# Designing a minibinder against a Desulfurella DsrE family protein

The target was a DsrE family protein from Desulfurella, or possibly one domain of it. Its site included a helix bearing D16, V17, T20, L23, F24 and N27, strand residues V6 and V103 to F107, and loop residues such as N12, N14, W33 and F34.

Target sequence: MSKAKVVIILVNQNVDVVKTGILFGSNASKYNWFDDVKFFLMGESENTILGNDELINTLKELEAIACKFVAKEKGIDQIYKEKGFKLEYIGEPLSNLINNGYVPMVF

Starting binder, a helical protein of 94 residues: GELEKEAKELYEEMFKGLYLLAAKAARKYAEYREEGNEEAAQEIMAAWNQFTQRIGQTFQQLAELEKNGGDEEALEEIREQFEESLREFEEFMQ

Computed backbone of the complex, before any changes:
């Protein structure tokens, strides 16, 4: 029986909510709770993580993608590029995941 | 102090609650989608989104209490906010 697929969408200004989403998605992937787990950042979370190199490195290992539109609007897109963090326009990729049955879990 | 220990305990309860309820919300959403009940699936996600926003605000209040100092009454008010948010979300989950 196939398991659900999840896309974790990190949006929250509060770092503890963001950390919870990262831990949930990471453990879900590590212990095969779901058939697939993807990570996107969109919104205030893109500022939230910049103060914490450990979170940035964890998200990079999880191949998380931050929204380029938001990063440009906030003036932080160069910081993301310097850190080697994936930065893309995510509207279409996210929509495609949801249309393919991914459960969207916002944190 | 005793207040600081209680604040740390509340912080851990909030983190654990959010973590465990995420699994339940995702599973319930997937079940409704599989049954063809798109409306119930969307209602669960809307409730989840409201819950995470309220919890984020409650985490901020707890951080401000620790930073600015507070008393048992202030901590109790924060705990009550968390418990109300939890109760409201769990009613959606049945």
């Amino acid at each position: 029986m196939s398991k659900a697929k999840v896309v974790i969408i990190l949006v929250n200004q509060n770092v503890d909510v963001v950390k919870t989403g990262i831990l949930f998605g990471s453990n879900a992937s590590k212990y095969n709770w779901f058939d697939d787990v993807k990570f996107f950042l969109m919104g205030e979370s893109e500022n939230t993580i910049l103060g914490n190199d450990e979170l940035i490195n964890t998200l990079k290992e999880l191949e998380a993608i931050a929204c380029k539109f938001v990063a440009k609007e906030k003036g932080i897109d160069q910081i993301y590029k310097e850190k080697g963090f994936k930065l893309e326009y995510i509207g279409e990729p996210l929509s495609n995941l949801i249309n393919n049955g991914y459960v969207p879990m916002v944190f | 102090g005793e207040l600081e220990k209680e604040a740390k305990e509340l912080y851990e309860e909030m983190f654990k609650g959010l973590y465990l309820l995420a699994a339940k919300a995702a599973r319930k959403y997937a079940e409704y989608r599989e049954e063809g009940n798109e409306e119930a699936a969307q209602e669960i996600m809307a409730a989840w989104n409201q819950f995470t926003q309220r919890i984020g605000q409650t985490f901020q209040q707890l951080a401000e209490l620790e930073k600015n100092g507070g008393d048992e009454e202030a901590l109790e008010e924060i705990r009550e906010q968390f418990e109300e948010s939890l109760r409201e979300f769990e009613e959606f989950m049945q």

All structures and effects came from computation, and none was measured experimentally. Each candidate added binder mutations to the working design, the best so far, and was compared with it.

## The N12–N14 loop and the periphery

G56→N sharply reduced predicted target engagement. Glycine, in binder helix 2, had only grazed target N12, N14 and V17, and with asparagine no reliable binding mode emerged. The larger side chain probably crowded this close approach.

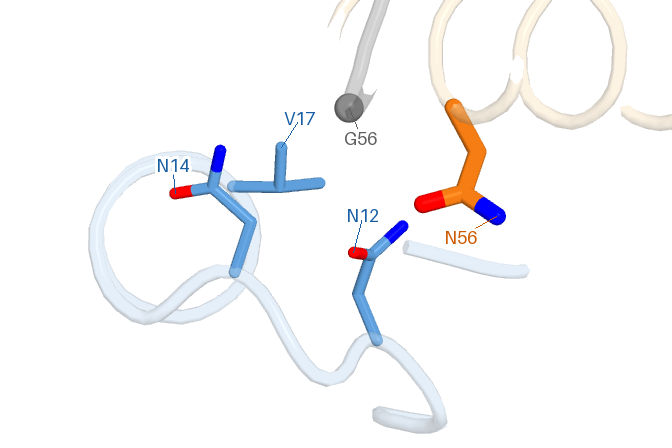
G56→N beside target N12, N14 and V17, with the old side chain gray, the new one orange and target residues blue. Here and below, any dashes link polar atoms that lie close in one sampled model; the text counts only contacts that most of the models share.

For R27→E with Q81→R, predicted affinity went down. Neither position, in binder helices 1 and 3 respectively, held a steady target contact before or after, so the contacts did not explain the loss.

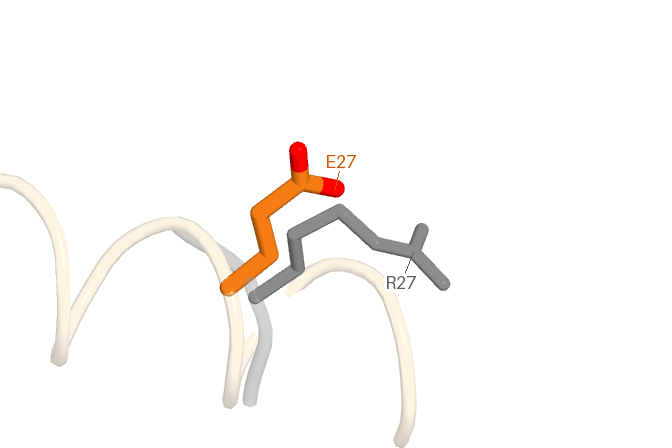
R27→E, with no target residue near enough to be drawn.

The candidate with N49→Y and G56→Q had far lower predicted affinity. In helix 2, tyrosine lay against target V106 as asparagine had. Glutamine hydrogen-bonded to target N12 and pressed against N12 and N14, while binder F59 lost N14. Crowding at 56 was again plausible, though the tyrosine may have contributed.

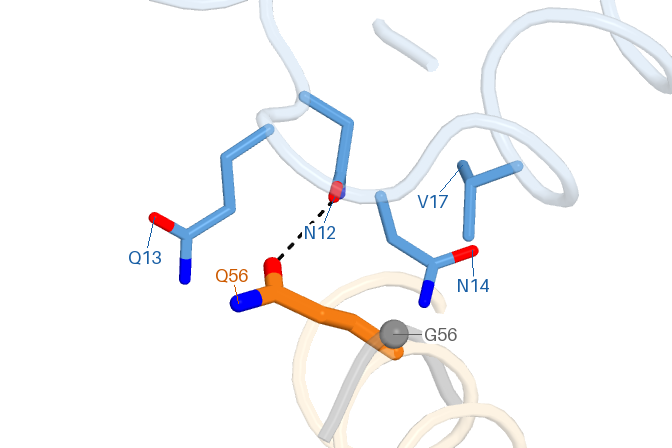
G56→Q with target N12, Q13, N14 and V17.

## The F24–M105 patch and its borders

A26→V improved predicted engagement and was carried forward. Alanine, in helix 1, had reached only target M105, whereas valine also met V6, F24, F34 and V103. Its branched, nonpolar side chain apparently filled a hydrophobic pocket that alanine had left partly empty.

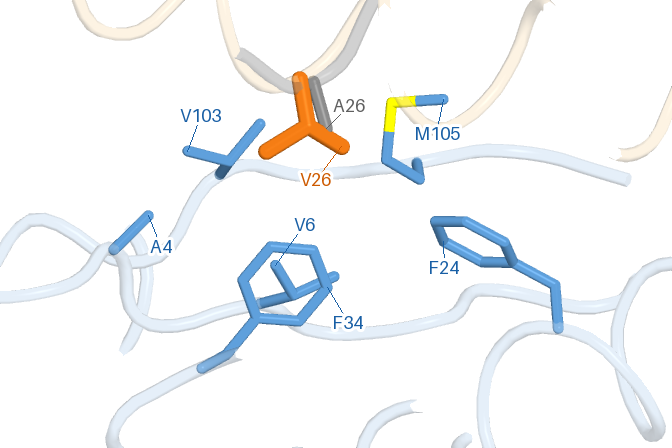
A26→V among target A4, V6, F24, F34, V103 and M105.

With Y29→E and F59→L, computed affinity dropped steeply, and the binder could not be placed with confidence. Y29 had covered target V103 and P104, and F59 had rested on N14, D16 and V17. Losing either broad ring could have loosened one end of the interface.

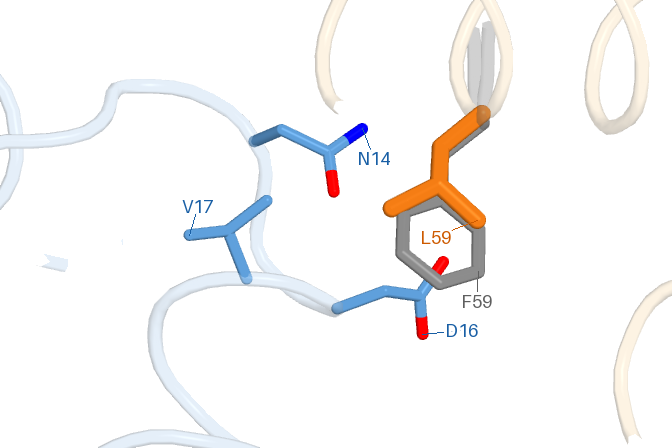
F59→L near target N14, D16 and V17, with the candidate laid onto the earlier design's pose.

Y19→G with V26→A gave much lower predicted affinity than the working design. Binder Y19, in helix 1, had lain across target L23, F24 and W33 and hydrogen-bonded to N27; glycine merely brushed T20 and F24. Alanine 26 retained only M105, and binder A23 lost target F24. Both mutations removed nonpolar surface, and glycine may also have weakened the helix.

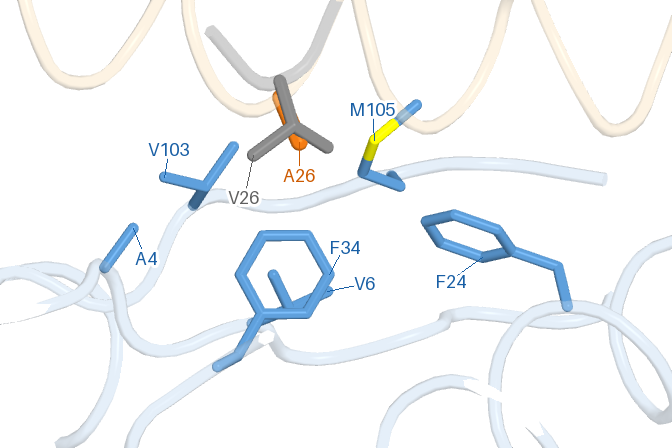
V26→A with target A4, V6, F24, F34, V103 and M105.

Y32→E with W48→H greatly weakened modelled engagement. Position 32 had no lasting target contact in either form. In helix 2, histidine kept tryptophan's contacts with target M105 and F107 but lacked its hydrogen bond to the V106 backbone. Binder N49 picked up a bond to that backbone, but V26 lost target V6 and V103. The smaller ring may have seated the binder differently.

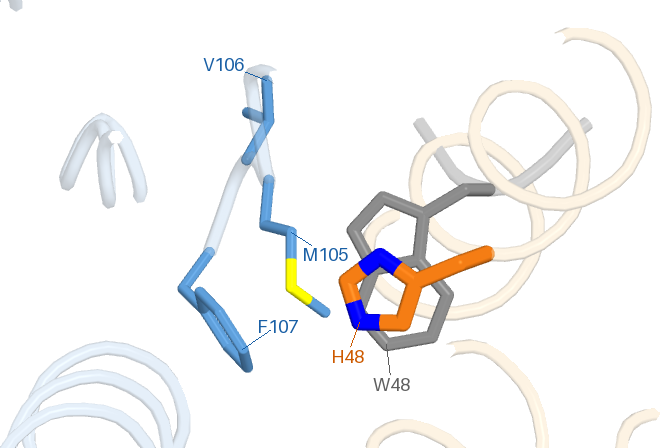
W48→H against target M105, V106 and F107.

Predicted affinity fell a long way for L18→I with Y29→H, both in helix 1. Isoleucine kept target T20 but traded V17 for F107, and histidine kept V103 but lost P104. Binder V26 also lost V103. New hydrogen bonds from binder T52 to target N12 and V106 evidently did not offset the altered packing.

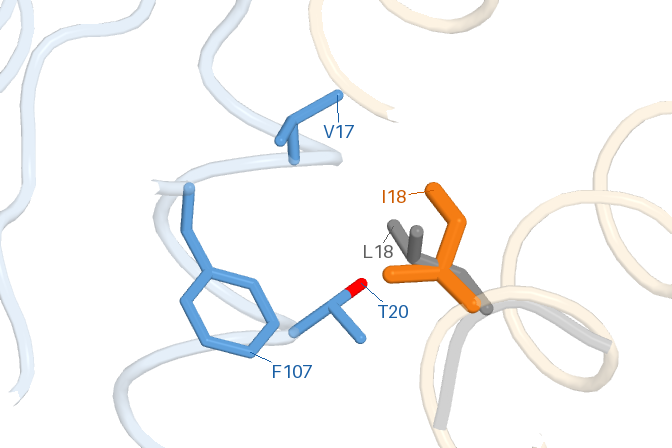
L18→I with target V17, T20 and F107.

The candidate carrying V26→A and Q53→A bound far more weakly in the prediction. Position 53 only skimmed target N12 before and after. Alanine 26 touched F34 and M105 but gave up V6, F24 and V103, making the underfilled pocket the likelier cause.

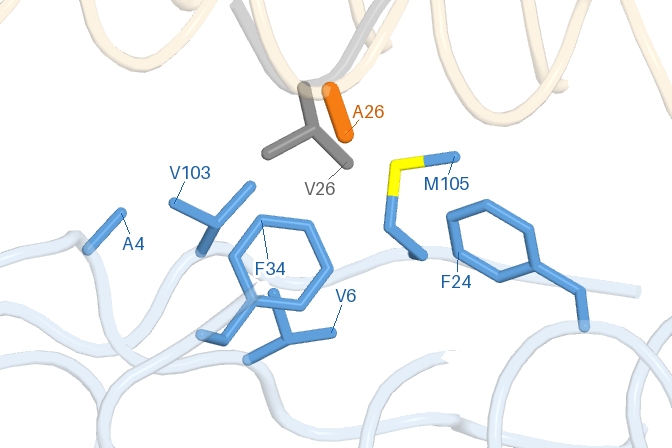
V26→A in the pocket of target A4, V6, F24, F34, V103 and M105.

## Around D16 and F107

Y11→H with T52→V increased predicted engagement, and both joined V26 in the working design. Y11, in helix 1, had bonded to target D16 in the starting model but by now scarcely reached it; histidine lay against D16 and formed a hydrogen bond. In helix 2, threonine had sat loosely near target N12, V17 and V106, whereas valine, with a methyl replacing the hydroxyl, packed against F107. Either or both could have supplied the gain.

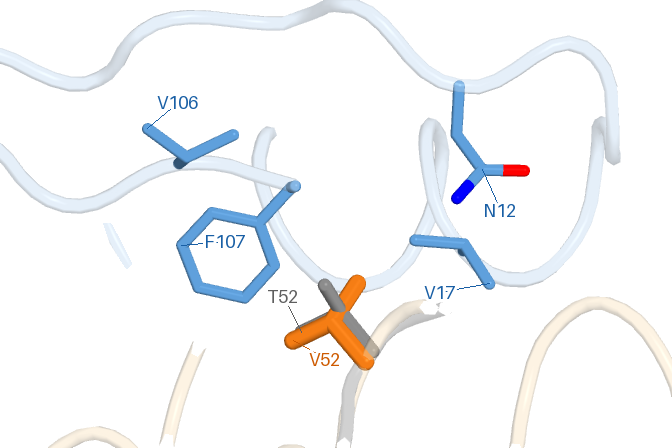
T52→V with target N12, V17, V106 and F107.

For E34→W with V52→W, computed affinity was far down, and no dependable complex was obtained. Binder E34 had touched target M1, and V52 had met F107. Tryptophan was probably too bulky at 52, although its effect was not separated from that at 34.

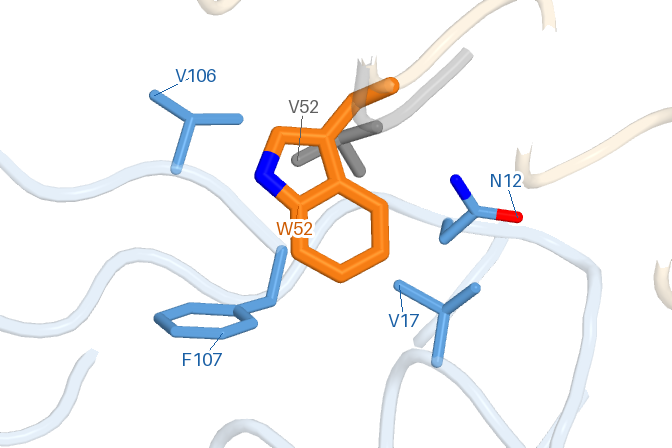
V52→W near target N12, V17, V106 and F107, with the candidate laid onto the earlier design's pose.

V52→A alone gave much lower predicted affinity. Alanine lost target F107 and only grazed N12, V17 and V106. Binder N49 gained V106, but V26 slipped from V6 and V103. Valine's bulk thus seemed to support packing beyond its own position.

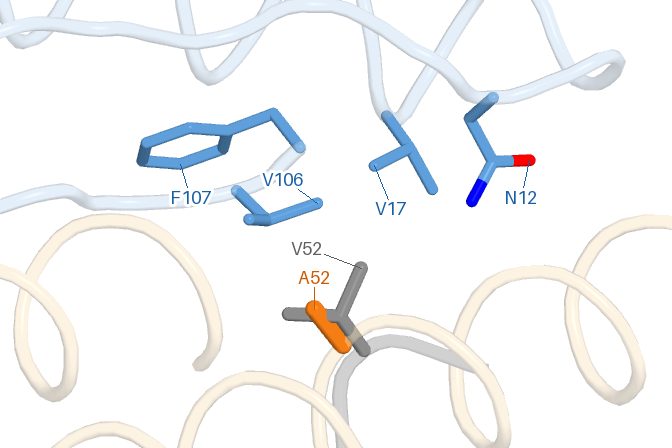
V52→A with target N12, V17, V106 and F107.

## The target helix and neighboring strand

L18→R with Y19→R strongly reduced predicted engagement. Arginine 18 kept no steady contact where leucine had met target V17 and T20. Arginine 19 retained L23 and F24 but lost W33 and the N27 hydrogen bond. Neighboring binder residues gained W33 but lost T20, F24 and F107. Charged side chains probably suited this largely nonpolar face poorly.

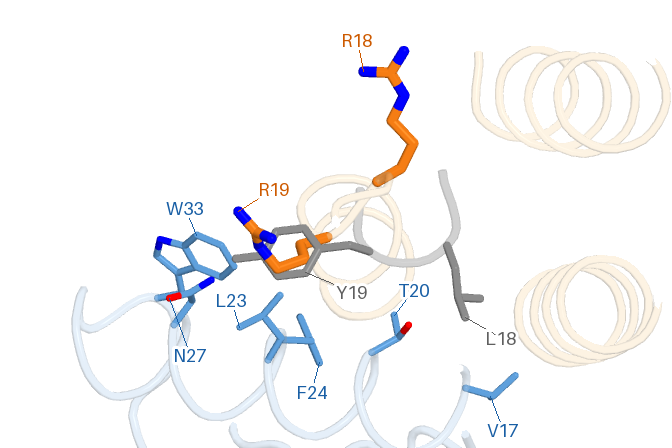
L18→R and Y19→R with target V17, T20, L23, F24, N27 and W33.

With W48→Y, modelled affinity declined steeply. Tyrosine preserved the target M105 contact and the hydrogen bond to the V106 backbone but missed F107. Binder V26 lost V6, while Q60 gained a bond to N14. Neither histidine nor tyrosine had reproduced all of tryptophan's interactions, suggesting that its fused rings and hydrogen-bond donor worked together.

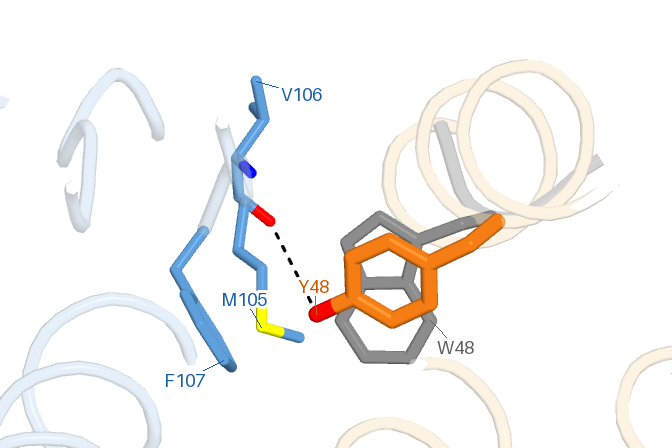
W48→Y against target M105, V106 and F107.

The candidate with L18→V and Y19→F had lower predicted affinity. The shorter valine kept target T20 but lost V17. Phenylalanine still met L23, F24 and N27, but lost W33 and, lacking a hydroxyl, the hydrogen bond. Retaining nonpolar character may explain why this pair cost less than the arginines.

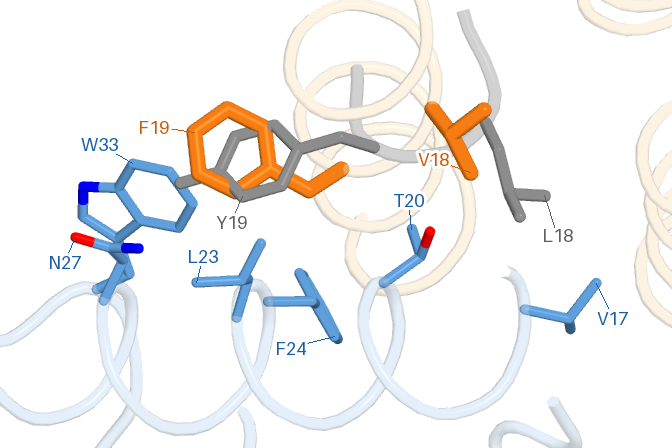
L18→V and Y19→F with target V17, T20, L23, F24, N27 and W33.

F15→V with G56→A improved predicted engagement, and both were kept. F15, in helix 1, had covered target T20 and L23, while valine only brushed T20. Where glycine had grazed N14 and V17, the alanine backbone hydrogen-bonded to N14, and binder A25 gained M105. Alanine favors helices and may have fitted where asparagine and glutamine seemed too large, but neither mutation was tested alone.

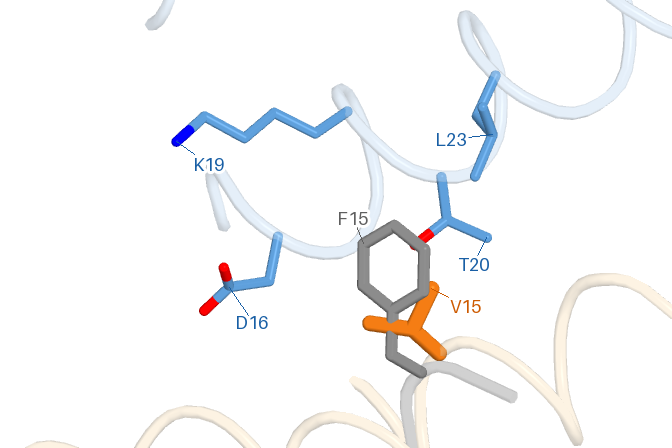
F15→V near target D16, K19, T20 and L23.

## What the predictions favor

The best design overall carried Y11→H, F15→V, A26→V, T52→V and G56→A. Its interface was modelled with confidence, and its predicted binding was far better than at the start.

Final sequence: GELEKEAKELHEEMVKGLYLLAAKAVRKYAEYREEGNEEAAQEIMAAWNQFVQRIAQTFQQLAELEKNGGDEEALEEIREQFEESLREFEEFMQ

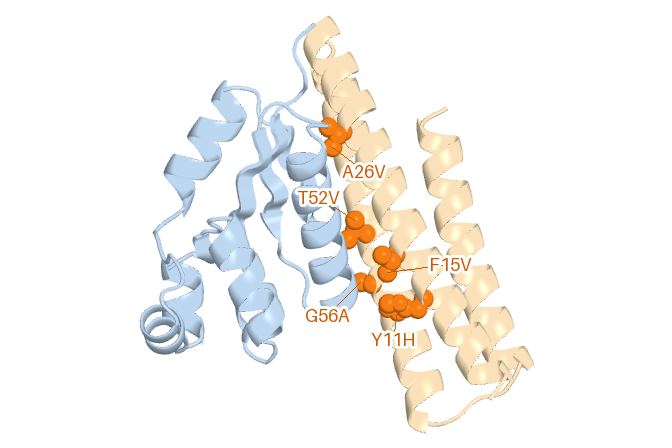
The final complex, with the target pale blue, the binder pale orange and side chains that differ from the start as orange spheres.

The predictions favored closely fitted nonpolar side chains with a few well-placed hydrogen bonds. The clearest evidence, from single mutations, supported binder V26 in the target pocket of V6, F24, F34, V103 and M105, binder V52 against F107, and binder W48 spanning M105 and F107 while bonding to the V106 backbone.

Paired mutations gave less certain support to leucine at binder 18 against target V17 and T20, tyrosine at 19 over L23, F24 and W33 with a bond to N27, and aromatic rings at 29 and 59 at the ends of the site. They also favored histidine at binder 11 beside target D16 and a small residue at 56 beside N14, while position 15 did not need its ring.

The predictions argued against alanine at binder 26 or 52, smaller rings at 48 and long polar side chains at 56, and more tentatively against tryptophan at 52 and charge at 18, 19 or 29.